Engineer: Which surface does this nanobody cover? Its target is a polymerase nucleotidyl transferase domain-containing protein from Clostridia.

Target: MENYAEVFEKLIPGLLNIFHDSVSSIILYGSVARGTQTSESDVDIAVIVNGYTKTMHDTMTDFVVDLELKYNKVLSVLLIDYDKFKEWENVMPFYKNVKKEGIQLWPAA

Starting binder: EVQLVESGGGLVKPGGSLRLSCAASGRTSGIFFMAWFRQAPGKEREFVSAIFLTVTPYYADSVKGRFTISRDNAKNSLYLQMNSLRAEDTAVYYCAAANLARYPDDPEEYDYWGQGTLVTVSS

Analyst: It covers the target's N-terminal helix, around Phe8, Glu9 and Ile12, and the strand from Ile103 to Trp106, with neighbouring residues. The binder's CDR2 spans helix and strand, flanked by CDR1 and CDR3. Every structure and outcome here is computed, with no binding measurements behind it. Numbering is sequential along each chain, not by an antibody scheme.

Engineer: With tyrosine in place of the binder's Phe52, how well does it bind?

Analyst: Probably far less well, by the prediction. Phe52 lies against the target's Phe8, Ile12 and Leu105, whereas the tyrosine design has no reliable placement. That greasy patch may be unable to accommodate a hydroxyl. The starting design remains the current lead.

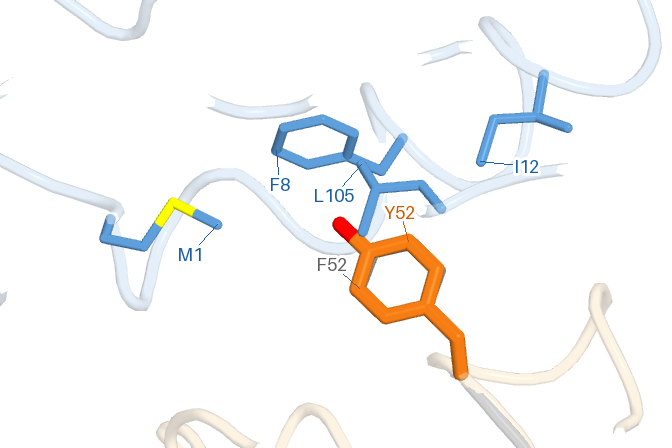
Tyrosine (orange) in place of Phe52 (gray), laid onto the earlier pose, with target Met1, Phe8, Ile12 and Leu105 (blue). These views use one predicted model apiece and draw its polar contacts as dashes; the text goes by what most predictions agree on, which may be fewer bonds.

Engineer: What's the outcome of tryptophan in place of Tyr58?

Analyst: A predicted improvement. Tyr58 hydrogen-bonds to the backbone of target Gln104 and touches Ala108. Tryptophan gives up that bond but rests on target Ala108 and Ala109, so its broader ring may more than repay the loss. This becomes the current lead.

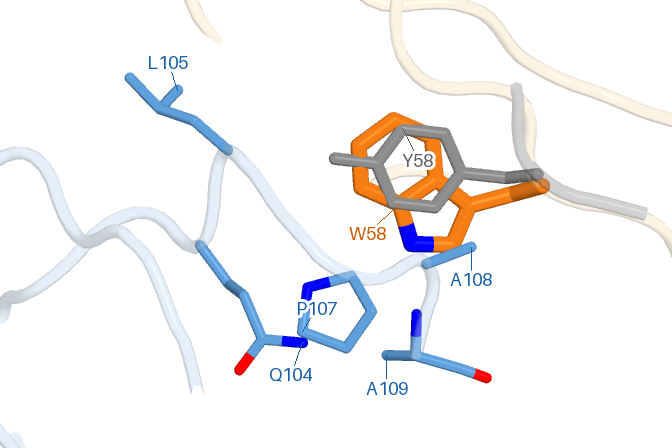
Tryptophan in place of Tyr58, with target Gln104, Ala108 and Ala109.

Engineer: Should I expect methionine in place of Phe33, with isoleucine in place of Trp58, to leave binding intact?

Analyst: Expect a large change for the worse. Phe33 meets target Ile103 and Trp58 covers the target's terminal alanines; without them, no dependable complex emerges. Flat rings may suit both spots, but the mutations can't be judged separately.

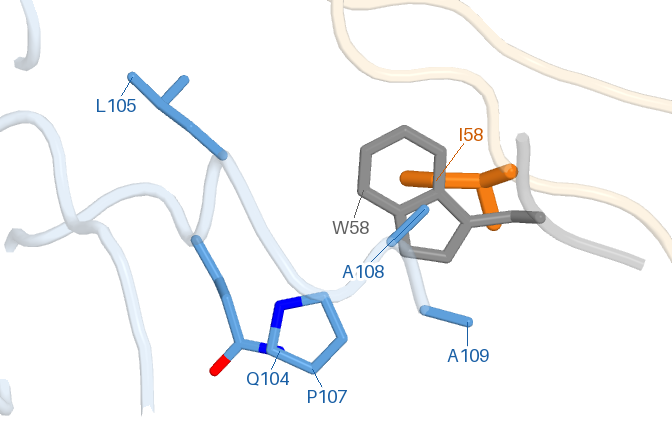
Isoleucine in place of Trp58, with target Gln104, Ala108 and Ala109.

Engineer: Would glycine in place of Ser29 and valine in place of Leu53 disrupt binding?

Analyst: Yes, severely in the prediction, leaving the binder's position uncertain. Ser29 only grazes target Glu2, while Leu53 sits against Ala5, Phe8 and Glu9 on the target helix. Valine may be too short, though glycine could also loosen CDR1.

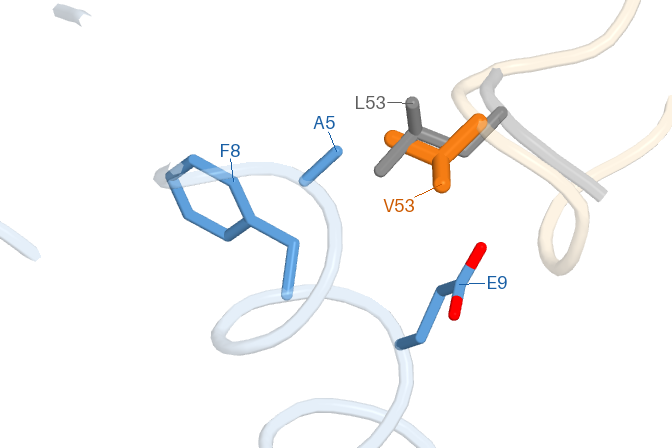
Valine in place of Leu53, with target Ala5, Phe8 and Glu9.

Engineer: Does alanine in place of Asp111 do anything at all?

Analyst: Not really, it's predicted to be neutral. Neither side chain at this CDR3 position keeps in contact with the target, which probably explains it. The current lead is unchanged.

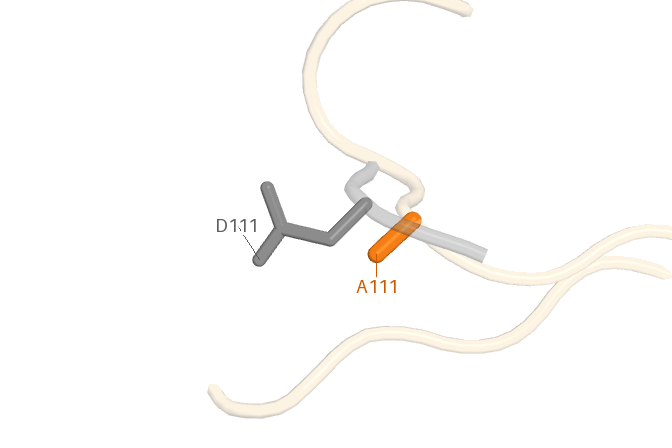
Alanine in place of Asp111, with no target residue close enough to draw.

Engineer: How well does it bind with valine in place of Thr56 and valine in place of Pro104?

Analyst: Much less well, the prediction suggests, with no trustworthy pose. Thr56 hydrogen-bonds to the backbone of target Leu105 and nestles against Leu105, Trp106 and Ala108. Valine has a similar shape but no hydroxyl, a plausible cause. Binder Pro104 has no lasting target contact, but replacing it might reshape CDR3.

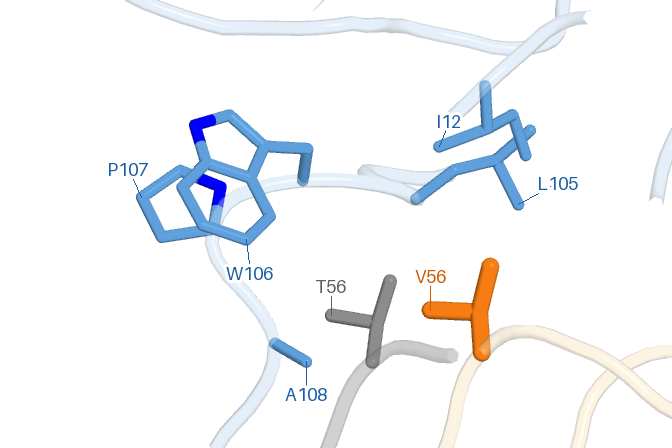
Valine in place of Thr56, with target Leu105, Trp106 and Ala108.

Engineer: What comes of asparagine in place of Ala101, plus alanine in place of Asp111?

Analyst: A large reduction in predicted binding, and no settled complex. The mutation at 111 is neutral alone, so suspicion falls on asparagine. Binder Ala101 only brushes target Ile103, so the contacts don't explain such a loss.

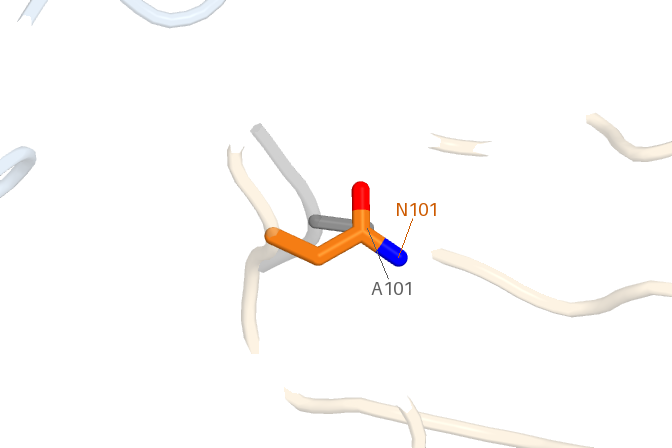
Asparagine in place of Ala101, laid onto the earlier pose, with no target residue close enough to draw.

Engineer: Will tryptophan in place of Thr56 leave binding intact, or change it?

Analyst: It's predicted to change it greatly, for the worse, with no convincing fit. Tryptophan lacks threonine's hydroxyl for bonding to the backbone of target Leu105, and is probably too bulky so close to the strand.

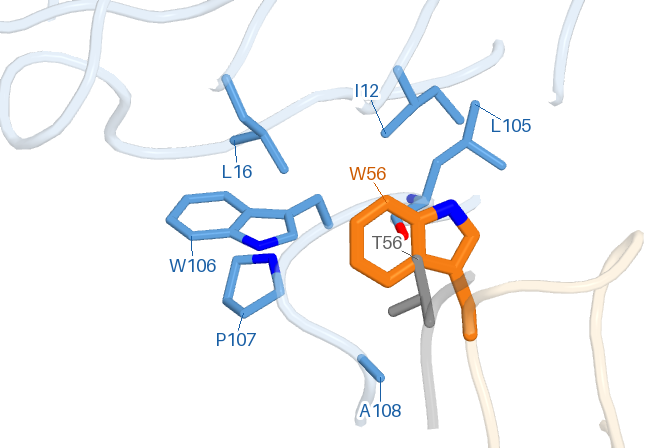
Tryptophan in place of Thr56, with target Ile12, Leu105, Trp106 and Ala108.

Engineer: Would tyrosine in place of Trp58 and histidine in place of Arg102 disrupt binding?

Analyst: Yes, modelled binding is badly disrupted, and the pose is unreliable. In the current lead, Arg102 hydrogen-bonds to the backbones of target Ala33 and Glu101. The starting design docks with Tyr58, so the shorter, mostly uncharged histidine is the likelier main cause.

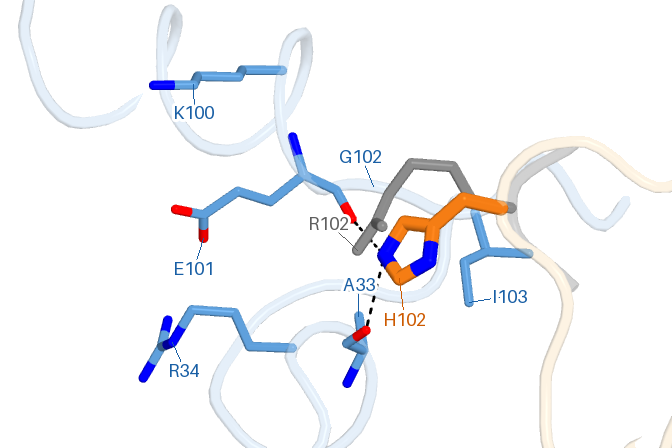
Histidine in place of Arg102, with target Ala33, Glu101 and Ile103.

Engineer: Does isoleucine in place of Val55, with alanine in place of Asp111, do anything?

Analyst: Yes, it strengthens predicted binding. Val55 touches target Glu9 and Pro13; isoleucine touches Glu9 and Ile12, and binder Thr56 gains contact with target Pro107. Ala111 stays off the interface and is neutral alone, so the gain probably comes from isoleucine reaching the helix's hydrophobic face. Both mutations join Trp58 in the current lead.

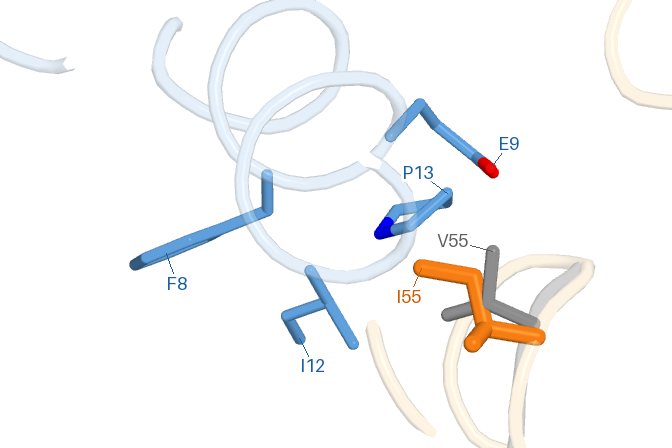
Isoleucine in place of Val55, with target Glu9, Ile12 and Pro13.

Engineer: With tryptophan in place of both Leu100 and Arg102, how well does it bind?

Analyst: Probably far less well, as no credible complex is predicted. Leu100 fits against target Leu28 and Ile103, and Arg102 bonds to the target backbone at Ala33 and Glu101. The large rings may crowd this area and sacrifice those bonds, but either mutation could be responsible.

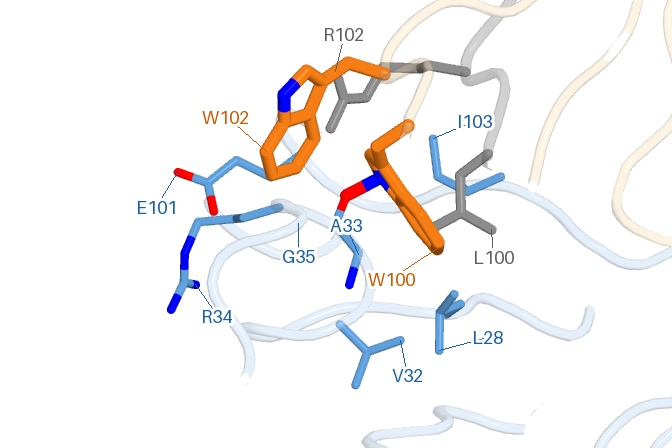
Tryptophan in place of Leu100 and Arg102, with target Leu28, Ala33, Glu101 and Ile103.

Engineer: What's the outcome of aspartate in place of Asn99 and arginine in place of Asp106?

Analyst: An improvement in computed binding. Neither binder position makes steady contact with the target, before or after, so the contacts don't explain it. The altered charges might stabilize CDR3, but neither mutation can be credited alone. Both are carried into the current lead.

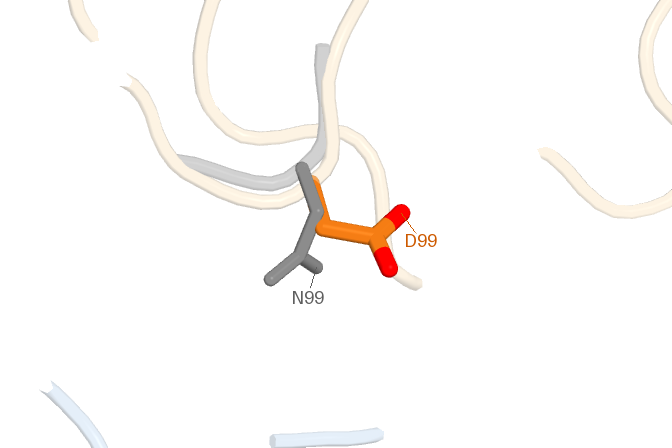
Aspartate in place of Asn99, with no target residue close enough to draw.

Engineer: Should I expect methionine in place of Thr54 to preserve binding, or change it?

Analyst: Expect a change for the worse. Thr54 holds target Glu9 through backbone and side-chain hydrogen bonds, while methionine only skims it. That carboxylate seems to favor a small hydrogen-bond donor.

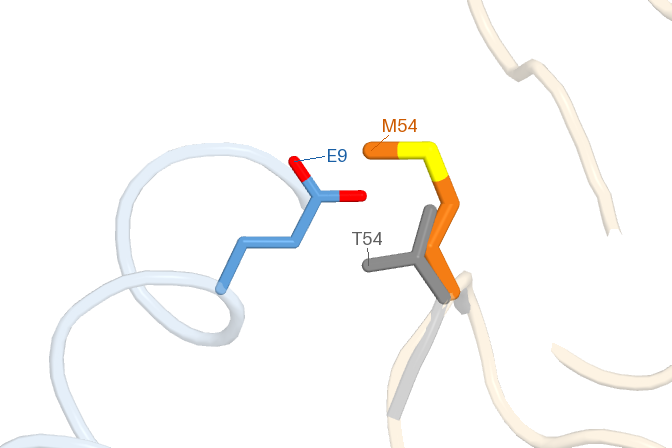
Methionine in place of Thr54, with target Glu9.

Engineer: Would serine in place of Leu53 and leucine in place of Trp58 disrupt binding?

Analyst: Yes, predicted binding falls sharply, with no clear docking position. Serine probably can't replace Leu53's nonpolar contact with target Ala5, Phe8 and Glu9, and leucine offers target Ala108 less surface than tryptophan does. Their shares of the loss are unknown.

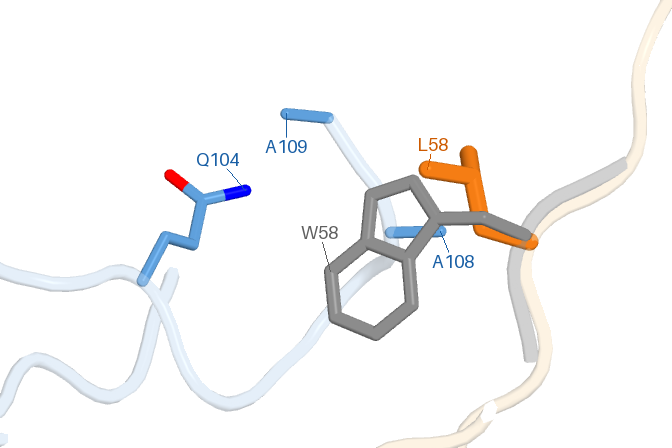
Leucine in place of Trp58, laid onto the earlier pose, with target Gln104, Ala108 and Ala109.

Engineer: Does asparagine in place of Arg102 make any difference?

Analyst: Yes, it greatly weakens modelled binding. In the current lead, Arg102 hydrogen-bonds to the backbones of target Lys100 and Gly102 and lies along Lys100, Glu101 and Ile103. Asparagine keeps only the Ile103 contact, suggesting that polarity is insufficient without arginine's reach or charge.

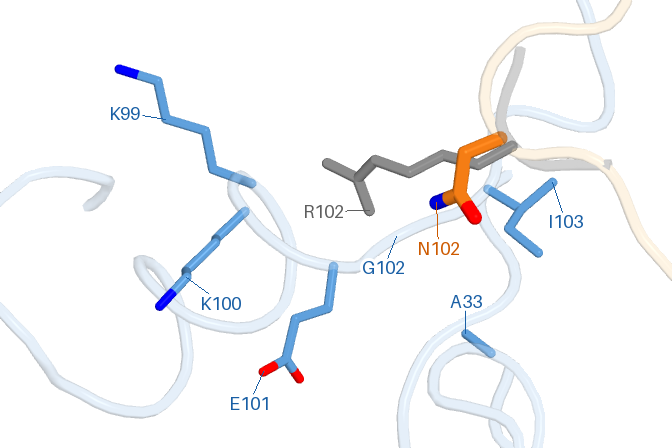
Asparagine in place of Arg102, with target Lys100, Glu101, Gly102 and Ile103.

Engineer: How well does it bind with valine in place of Phe52 and asparagine in place of Ile55?

Analyst: Far less well is the prediction, and its placement is doubtful. Phe52 covers target Phe8, Ile12 and Leu105, and Ile55 also leans on Ile12. Shrinking one and making the other polar probably uncovers that patch, though neither effect is isolated.

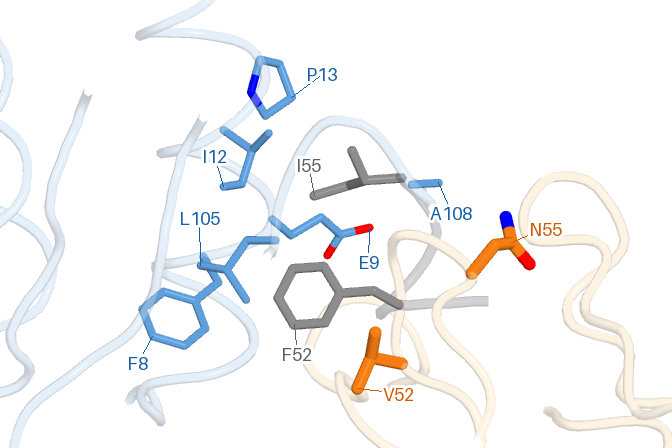
Valine in place of Phe52 and asparagine in place of Ile55, with target Phe8, Glu9, Ile12 and Leu105.

Engineer: What results from alanine in place of Phe32 and asparagine in place of Thr56?

Analyst: A steep predicted reduction, without a dependable pose. Phe32 rests on target Met1, Tyr4, Ala5 and Phe8, which alanine could hardly span. Asparagine can hydrogen-bond, but may miss threonine's geometry at the backbone of target Leu105. Either could account for it.

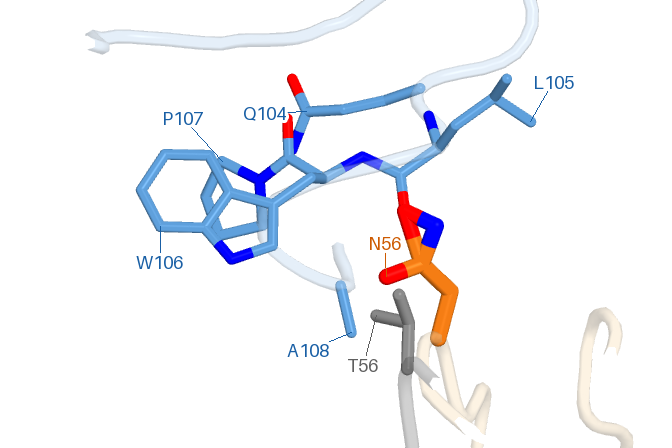
Asparagine in place of Thr56, with target Leu105, Trp106, Pro107 and Ala108.

Engineer: Should isoleucine in place of Phe32, with phenylalanine in place of Trp58, leave binding intact or change it?

Analyst: Change it, much for the worse, in a prediction that finds no secure arrangement. Both side chains stay hydrophobic, so size and shape may matter against the target's N-terminal helix, its Ala108, or both.

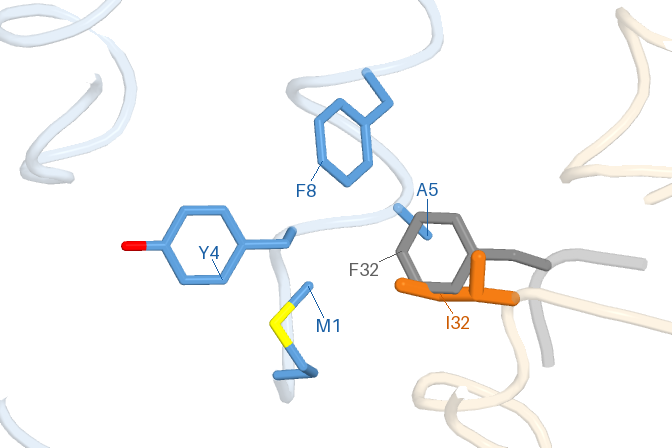
Isoleucine in place of Phe32, with target Met1, Tyr4, Ala5 and Phe8.

Engineer: Which design ranks best overall?

Analyst: The one with isoleucine in place of Val55, tryptophan in place of Tyr58, aspartate in place of Asn99, arginine in place of Asp106 and alanine in place of Asp111. It is predicted to bind far better than the start, with a confidently modelled interface.

Its sequence: EVQLVESGGGLVKPGGSLRLSCAASGRTSGIFFMAWFRQAPGKEREFVSAIFLTITPWYADSVKGRFTISRDNAKNSLYLQMNSLRAEDTAVYYCAAADLARYPDRPEEYAYWGQGTLVTVSS

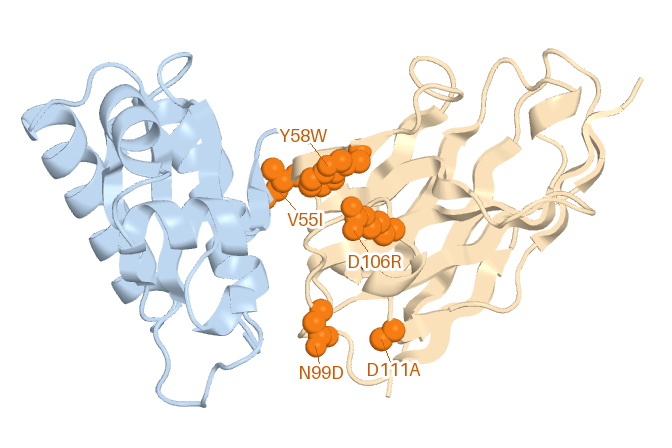
The whole final complex, target pale blue and binder pale orange, with side chains that differ from the start as orange spheres.

Engineer: So what does this target want from a binder?

Analyst: The predictions favor closely fitted hydrophobic side chains. On the target helix, these are the binder's Phe32, Phe52, Leu53 and Ile55. Binder Phe33 and Leu100 cover target Ile103, and a broad tryptophan at 58 suits target Ala108.

They also favor well-placed hydrogen-bond donors: binder Thr54 and framework Asn73 for target Glu9, a compact threonine at 56 for the backbone of target Leu105, and a long arginine at 102 for the backbone around target Lys100. Away from the interface, binder Asp99 and Arg106 are favored as a pair, while alanine at 111 appears neutral.

The clearest things to avoid, each seen alone, are tyrosine at 52, methionine at 54, tryptophan at 56 and asparagine at 102. Shrinking the hydrophobic contact residues also looks unfavorable, though that rests on paired mutations.